The target is a bacterial cytoplasmic protein: MINHFEEAHRFSRFNRKSLESDSTCGCFYCIEIYHPEKIDDWADEDENTAICPYCGIDSVIGESSGYPITKEFLKSMHEVWF

The starting binder is a nanobody (VHH): QVQLQESGGGLVQPGGSLRLSCAASGSILPIYSMGWYRQAPGKQREQVATINDRGKIVYADSVKGRFTISRDNAKNTVYLQMNSLKPEDTAVYYCNAIVDLPGGYKSASWGQGTQVTVSS

The predicted pose of the binder on its target:
């Protein structure tokens, strides 16, 4: 069985390259939706994982994940992971 | 599994100061982020200040320049120095911790809250 909210999480790690080609991303902790150009800090030694500029948590997914970047979807992810 | 204990709330006059503390215990897993949220009666809980394990700090615009968050990673403790308090800062203040779980997952834990009342 596939749980889309669980599966979408993998797109929140090591996502710098894919986010650089996206026009929309969102944070599933604080539920803010924004253009990836707002991201000003990156996690891990290789700086490849986005940190949300509004809450400071590495919980950002972009439209290139194939999942909808909507408040409803992000809230559902929040309930699974937080 | 992490337990959060807030302290430092109270009643203060406008212009006054309070220092909140929150100690995390019970966790053997890394604490990624700690922070403070607040909820006034009839309002949604809002972020006040957070600090992650690399020292990235985020403040709500309404508290910038007046509040300072700091973290002692060795003690798993976060502090909020609140200066120039206003009646609008009246709320229950909640400590929050985000814990790294195996597999790259995270979980959030919340304290019971401490009341801050700013009243003339």
């Amino acid at each position: 069985m596939i749980n889309h909210f669980e599966e979408a999480h993998r797109f929140s790690r090591f996502n710098r390259k894919s986010l650089e080609s996206d026009s929309t991303c969102g944070c599933f902790y604080c539920i803010e939706i924004y253009h990836p150009e707002k991201i000003d800090d990156w996690a891990d030694e290789d700086e490849n994982t986005a940190i949300c500029p509004y809450c400071g948590i590495d919980s950002v997914i972009g439209e290139s994940s194939g999942y909808p970047i909507t408040k409803e979807f992000l809230k559902s992810m929040h309930e699974v992971w937080f | 599994q992490v337990q959060l204990q807030e302290s430092g709330g109270g009643l203060v006059q406008p212009g006054g100061s309070l220092r909140l503390s929150c100690a995390a215990s019970g966790s053997i897993l890394p604490i990624y982020s700690m922070g403070w949220y607040r909820q006034a009666p009839g309002k949604q809980r809002e972020q006040v200040a957070t600090i992650n394990d690399r020292g990235k700090i985020v403040y709500a615009d309404s508290v910038k320049g007046r509040f300072t968050i700091s973290r002692d990673n060795a003690k798993n403790t976060v502090y909020l120095q609140m200066n120039s308090l206003k009646p609008e800062d009246t709320a229950v203040y909640y400590c929050n911790a985000i814990v790294d779980l195996p597999g790259g997952y995270k979980s959030a834990s919340w304290g019971q809250g401490t009341q801050v009342t700013v009243s003339s």

The site consists mostly of target loops, including Y29, the acidic stretch from D40 to D44 and the segment from P53 to D58, along with W81 and F82 at the C-terminus. The nanobody meets it with all three CDR loops and framework residue Q47. Numbering runs sequentially along each chain and follows no antibody scheme. All structures and binding outcomes here are computed predictions, not measurements.

## Round 1: K106L

Binder K106, in CDR3, forms a salt bridge with target D58 and rests against target F82. With K106L in place, the binder is predicted to bind worse than the starting design. The variant cannot be placed reliably on the target, so its contacts are unknown, but an uncharged leucine would presumably forfeit the salt bridge. The starting sequence remains the working design.

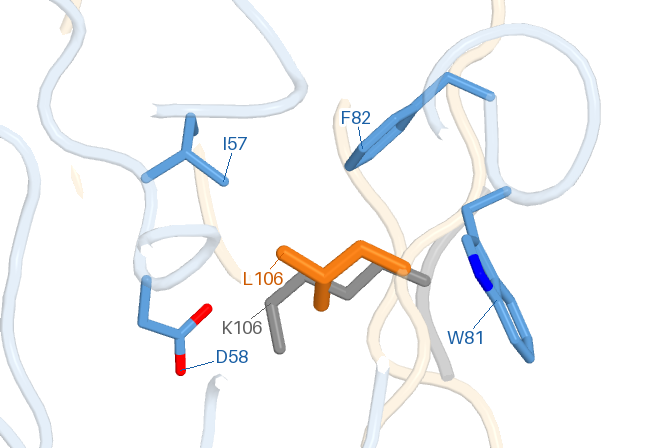
K106L, with the old side chain in gray, the new one in orange, and target I57, D58, W81 and F82 in blue. The close-ups each come from a single predicted structure, whose polar contacts are dashed; some don't hold up in repeat predictions, and the text doesn't count them.

## Round 2: K106R

The same lysine, paired with target D58 and touching F82, now becomes arginine. Carrying K106R, the binder improves on the working design in predicted binding. Arginine keeps both contacts and adds a backbone-to-backbone hydrogen bond with target W81. Its broad guanidinium group may suit D58 well enough to offset the nearby positive charge of target R13 and two losses: binder Y32's bond to the target G56 backbone and binder R54's packing against target A43. K106R is kept.

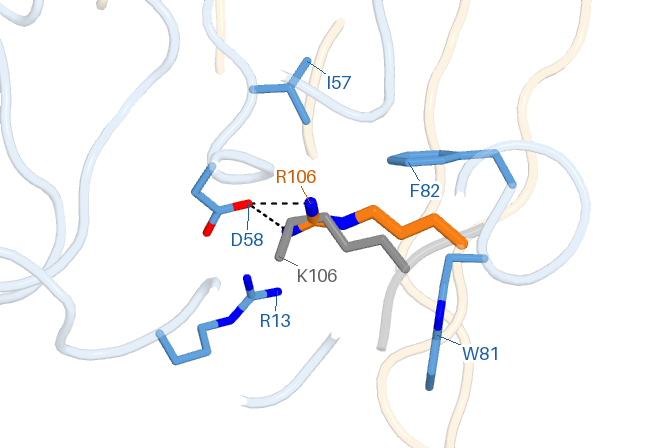
K106R among target R13, I57, D58, W81 and F82.

## Round 3: Y105P

In the working design, CDR3 residue Y105 lies against target V80 and W81. In silico, Y105P should lower affinity sharply. No reliable bound arrangement emerges. Proline removes the aromatic ring and constrains the backbone beside binder R106, and either effect could be responsible. Y105 stays.

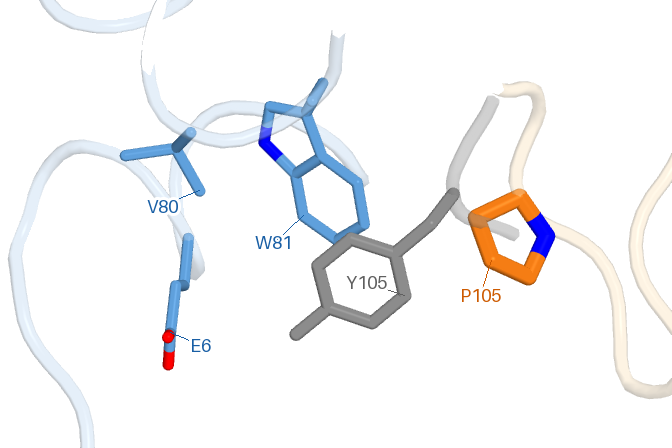
Y105P near target E6, V80 and W81.

## Round 4: A108E

Binder A108, further along CDR3, now touches target Y29. The A108E variant is predicted to bind the target better. Glutamate preserves the packing and adds a hydrogen bond to Y29, probably because its carboxylate gives the tyrosine hydroxyl a partner that alanine cannot offer. A108E joins K106R in the working design.

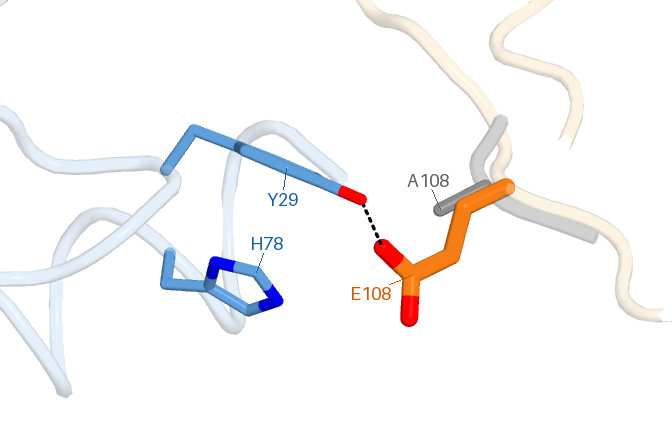
A108E beside target Y29 and H78.

## Round 5: R106L

Binder R106 pairs with target D58, bonds to the W81 backbone and leans on F82. Modelling of R106L places it far below the working design. The variant has no dependable pose to inspect, but the result echoes round 1 and suggests that this position needs a positive charge. R106 is retained.

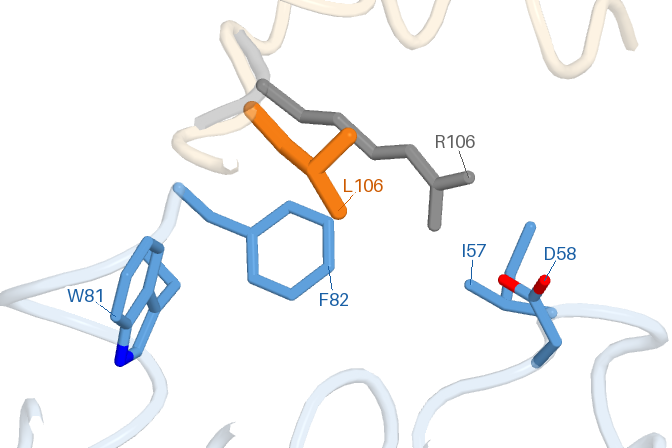
R106L with target I57, D58, W81 and F82.

## Round 6: R106I

Isoleucine now replaces the arginine that contacts target D58, W81 and F82. Swapping in R106I is expected to leave a much weaker binder. Again, its placement is uncertain. Two differently branched hydrocarbon side chains fare alike, which points to the missing charge more than to shape. The working design keeps arginine.

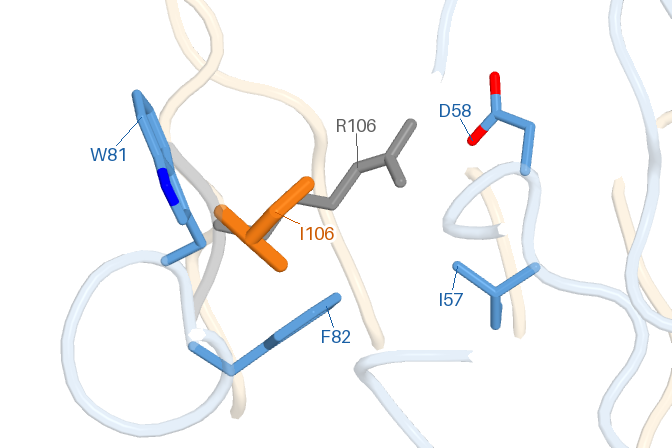
R106I with target I57, D58, W81 and F82.

## Round 7: Y105P

Proline is tried again at binder Y105, which still covers target V80 and W81 now that E108 is present. With Y105P in place, the binder is predicted to bind far worse. This time contacts can be read: proline touches W81 but no longer packs against V80. Lost surface, perhaps together with a stiffer loop, is the likely cost, and tyrosine stays.

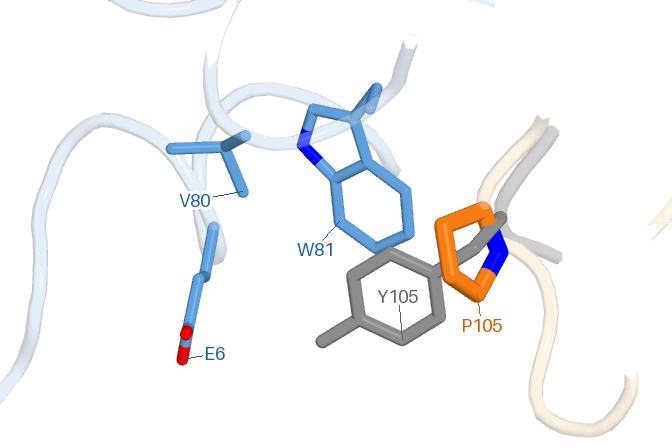
Y105P alongside target E6, V80 and W81.

## Round 8: T50F

Binder T50, in CDR2, hydrogen-bonds to the backbone of target C55. Carrying T50F, the binder has poorer predicted binding than the working design. Phenylalanine trades that bond for packing against target C55, G56 and I57. Binder Y32 and Y37 gain hydrogen bonds to target G56 and Y29, respectively, but binder Q47 loses its bond to target Y54, and binder V58 leaves target P53 and Y54. The bulky ring seems to unsettle its neighbors, and it is dropped.

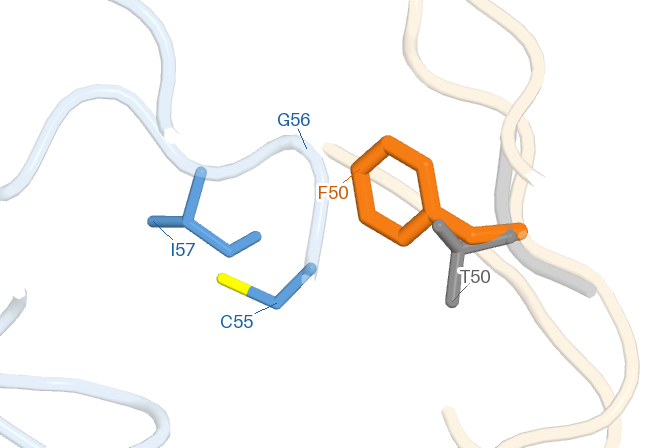
T50F next to target C55, G56 and I57.

## Round 9: R54N

CDR2 residue R54 only grazes target A43 and D44 at this stage. In silico, R54N should leave affinity about the same. Asparagine makes similarly faint contact with target A43 and I51, suggesting that the arginine's charge contributes little despite the acidic residues nearby. R54 remains.

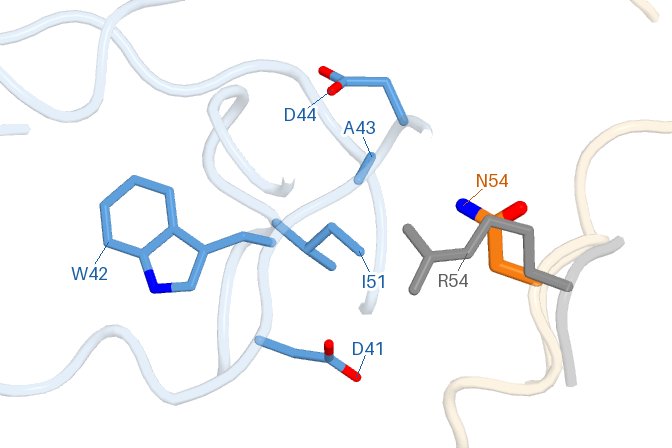
R54N near target D41, W42, A43, D44 and I51.

## Round 10: N96R

Binder N96, at the base of CDR3, hydrogen-bonds to target Y29. For the N96R variant, the prediction is better binding. Arginine also bonds to Y29 and packs against it too, while binder I98 loses its packing with target I57. As at position 108, combining a hydrogen bond with packing appears to suit this tyrosine. N96R is carried forward with K106R+A108E.

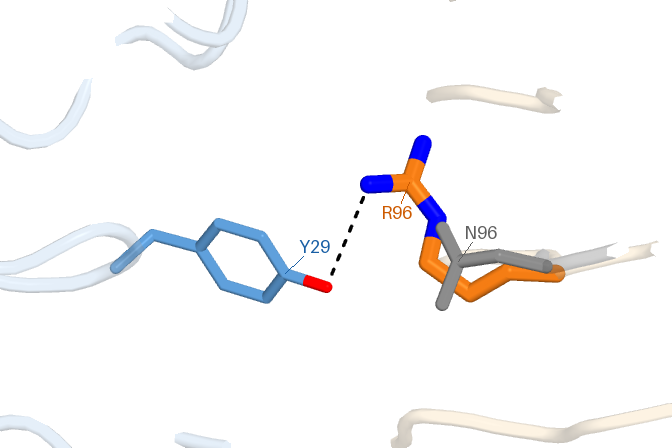
N96R beside target Y29.

## Round 11: V58Y

Binder V58, in CDR2, sits against target P53 and Y54. Modelling of V58Y ranks it below the working design. Tyrosine keeps the Y54 contact but loses P53, so the compact, branched valine probably fits this patch better than a large flat ring. V58 stays.

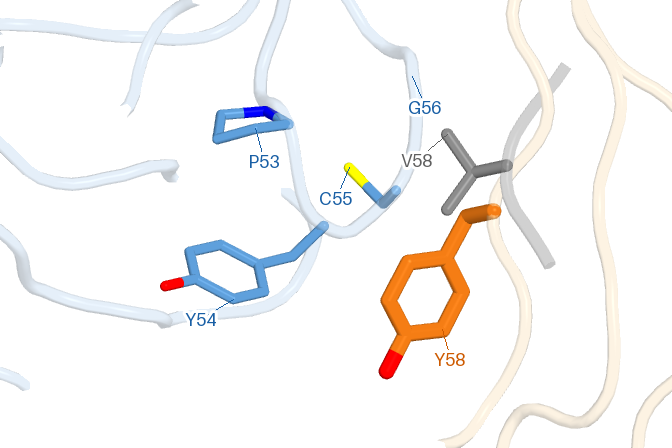
V58Y by target P53, Y54, C55 and G56.

## Round 12: K56R

CDR2 residue K56 makes a salt bridge with target D40 and packs against D41. Swapping in K56R is expected to leave a roughly equally good binder. Arginine forms salt bridges with both aspartates, but the extra pairing may only repay the cost of displacing water from the charged groups. Lysine is retained.

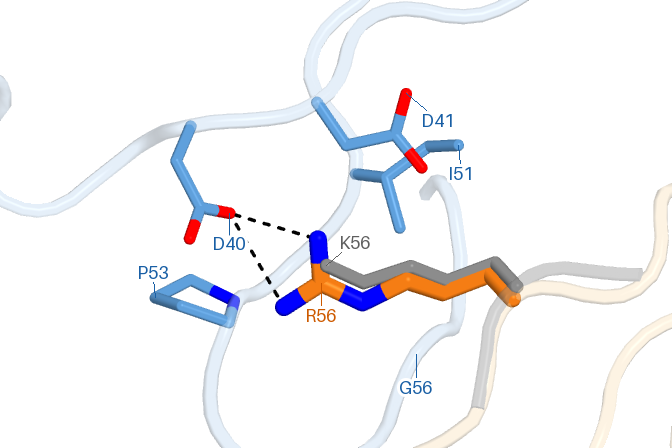
K56R with target D40, D41, I51, P53 and G56.

## Round 13: I98V

Binder I98, in CDR3, contacts target Y29 and F82. With I98V in place, predicted binding is about the same. Valine keeps both contacts, and binder S33 picks up packing against target I57. Either branched hydrophobic residue seems sufficient here, and the working design keeps I98.

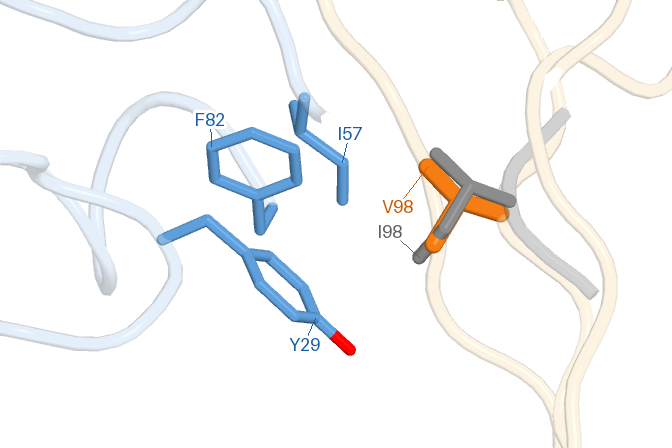
I98V among target Y29, I57 and F82.

## Round 14: Y32F

Binder Y32, in CDR1, lies against target I57 and D58 and hydrogen-bonds to both the backbone and side chain of D58. Carrying Y32F, the binder falls behind the working design in computed binding. The packing survives, but the hydrogen bonds disappear. Since only the hydroxyl is removed, those bonds are the likely explanation. Y32 stays.

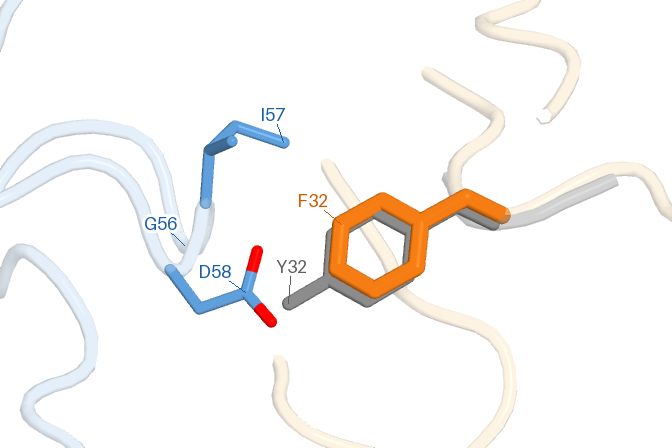
Y32F next to target G56, I57 and D58.

## Round 15: G104K

CDR3 residue G104 just brushes target H9 and W81. In silico, G104K should make little difference to affinity. Lysine adds packing against H9, but a flexible side chain at the rim of the site may gain little from such contact. Glycine remains.

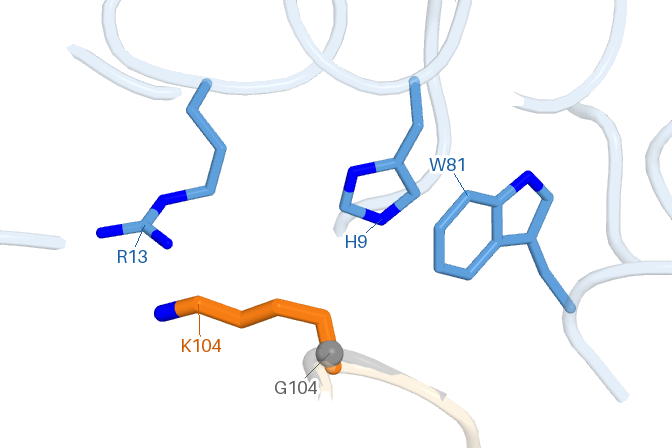
G104K near target H9, R13 and W81.

## Round 16: R54I

In the current working design, binder R54 hydrogen-bonds to the backbone of target W42 and rests on A43. The R54I variant is predicted to bind about as well. Isoleucine only skims target A43 and I51. Meanwhile, binder K56 gains a salt bridge with target D41 and binder I98 regains target I57, which may compensate. The mutation is not adopted.

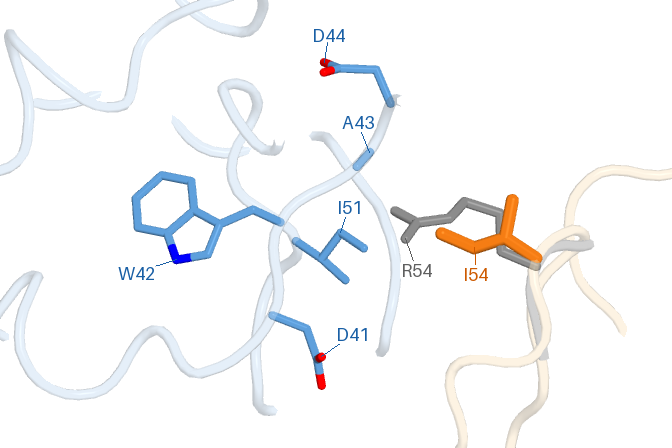
R54I near target D41, W42, A43, D44 and I51.

## The final design and what the target favors

The best design carries N96R+K106R+A108E. It is predicted to bind far better than the starting nanobody, and its interface is modelled with confidence.

Final sequence: QVQLQESGGGLVQPGGSLRLSCAASGSILPIYSMGWYRQAPGKQREQVATINDRGKIVYADSVKGRFTISRDNAKNTVYLQMNSLKPEDTAVYYCRAIVDLPGGYRSESWGQGTQVTVSS

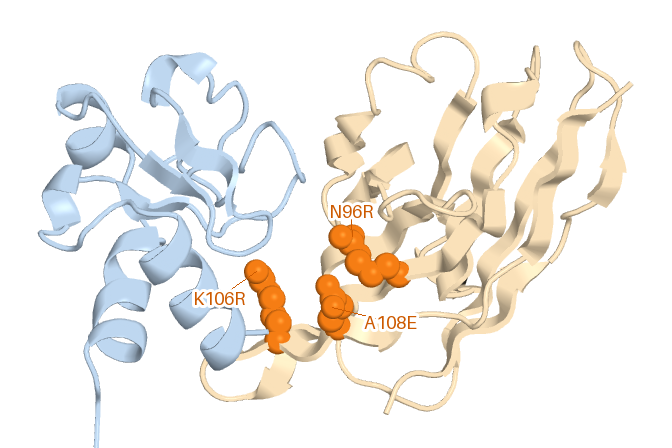
The final complex, with the target in pale blue, the binder in pale orange and the N96R+K106R+A108E side chains as orange spheres.

The predictions favor a binder that engages target D58 with both a tyrosine hydroxyl at position 32 and a positive charge at 106, where arginine outperforms lysine. Around target Y29, they favor long polar side chains that both pack and hydrogen-bond, as binder R96 and E108 do. Hydrophobic support comes from binder Y105 against target V80 and W81, and from isoleucine or valine at 98 against target Y29 and F82.

In CDR2, the predictions prefer the compact T50 and V58 along the target's P53 to C55 stretch. Binder positions 54, 56 and 104 tolerate the mutations tried without a clear gain, although only positive residues are sampled at 56. The changes to avoid, on this computed evidence, are aliphatic residues at 106, proline at 105, bulky aromatics at 50 or 58, and loss of the hydroxyl at 32.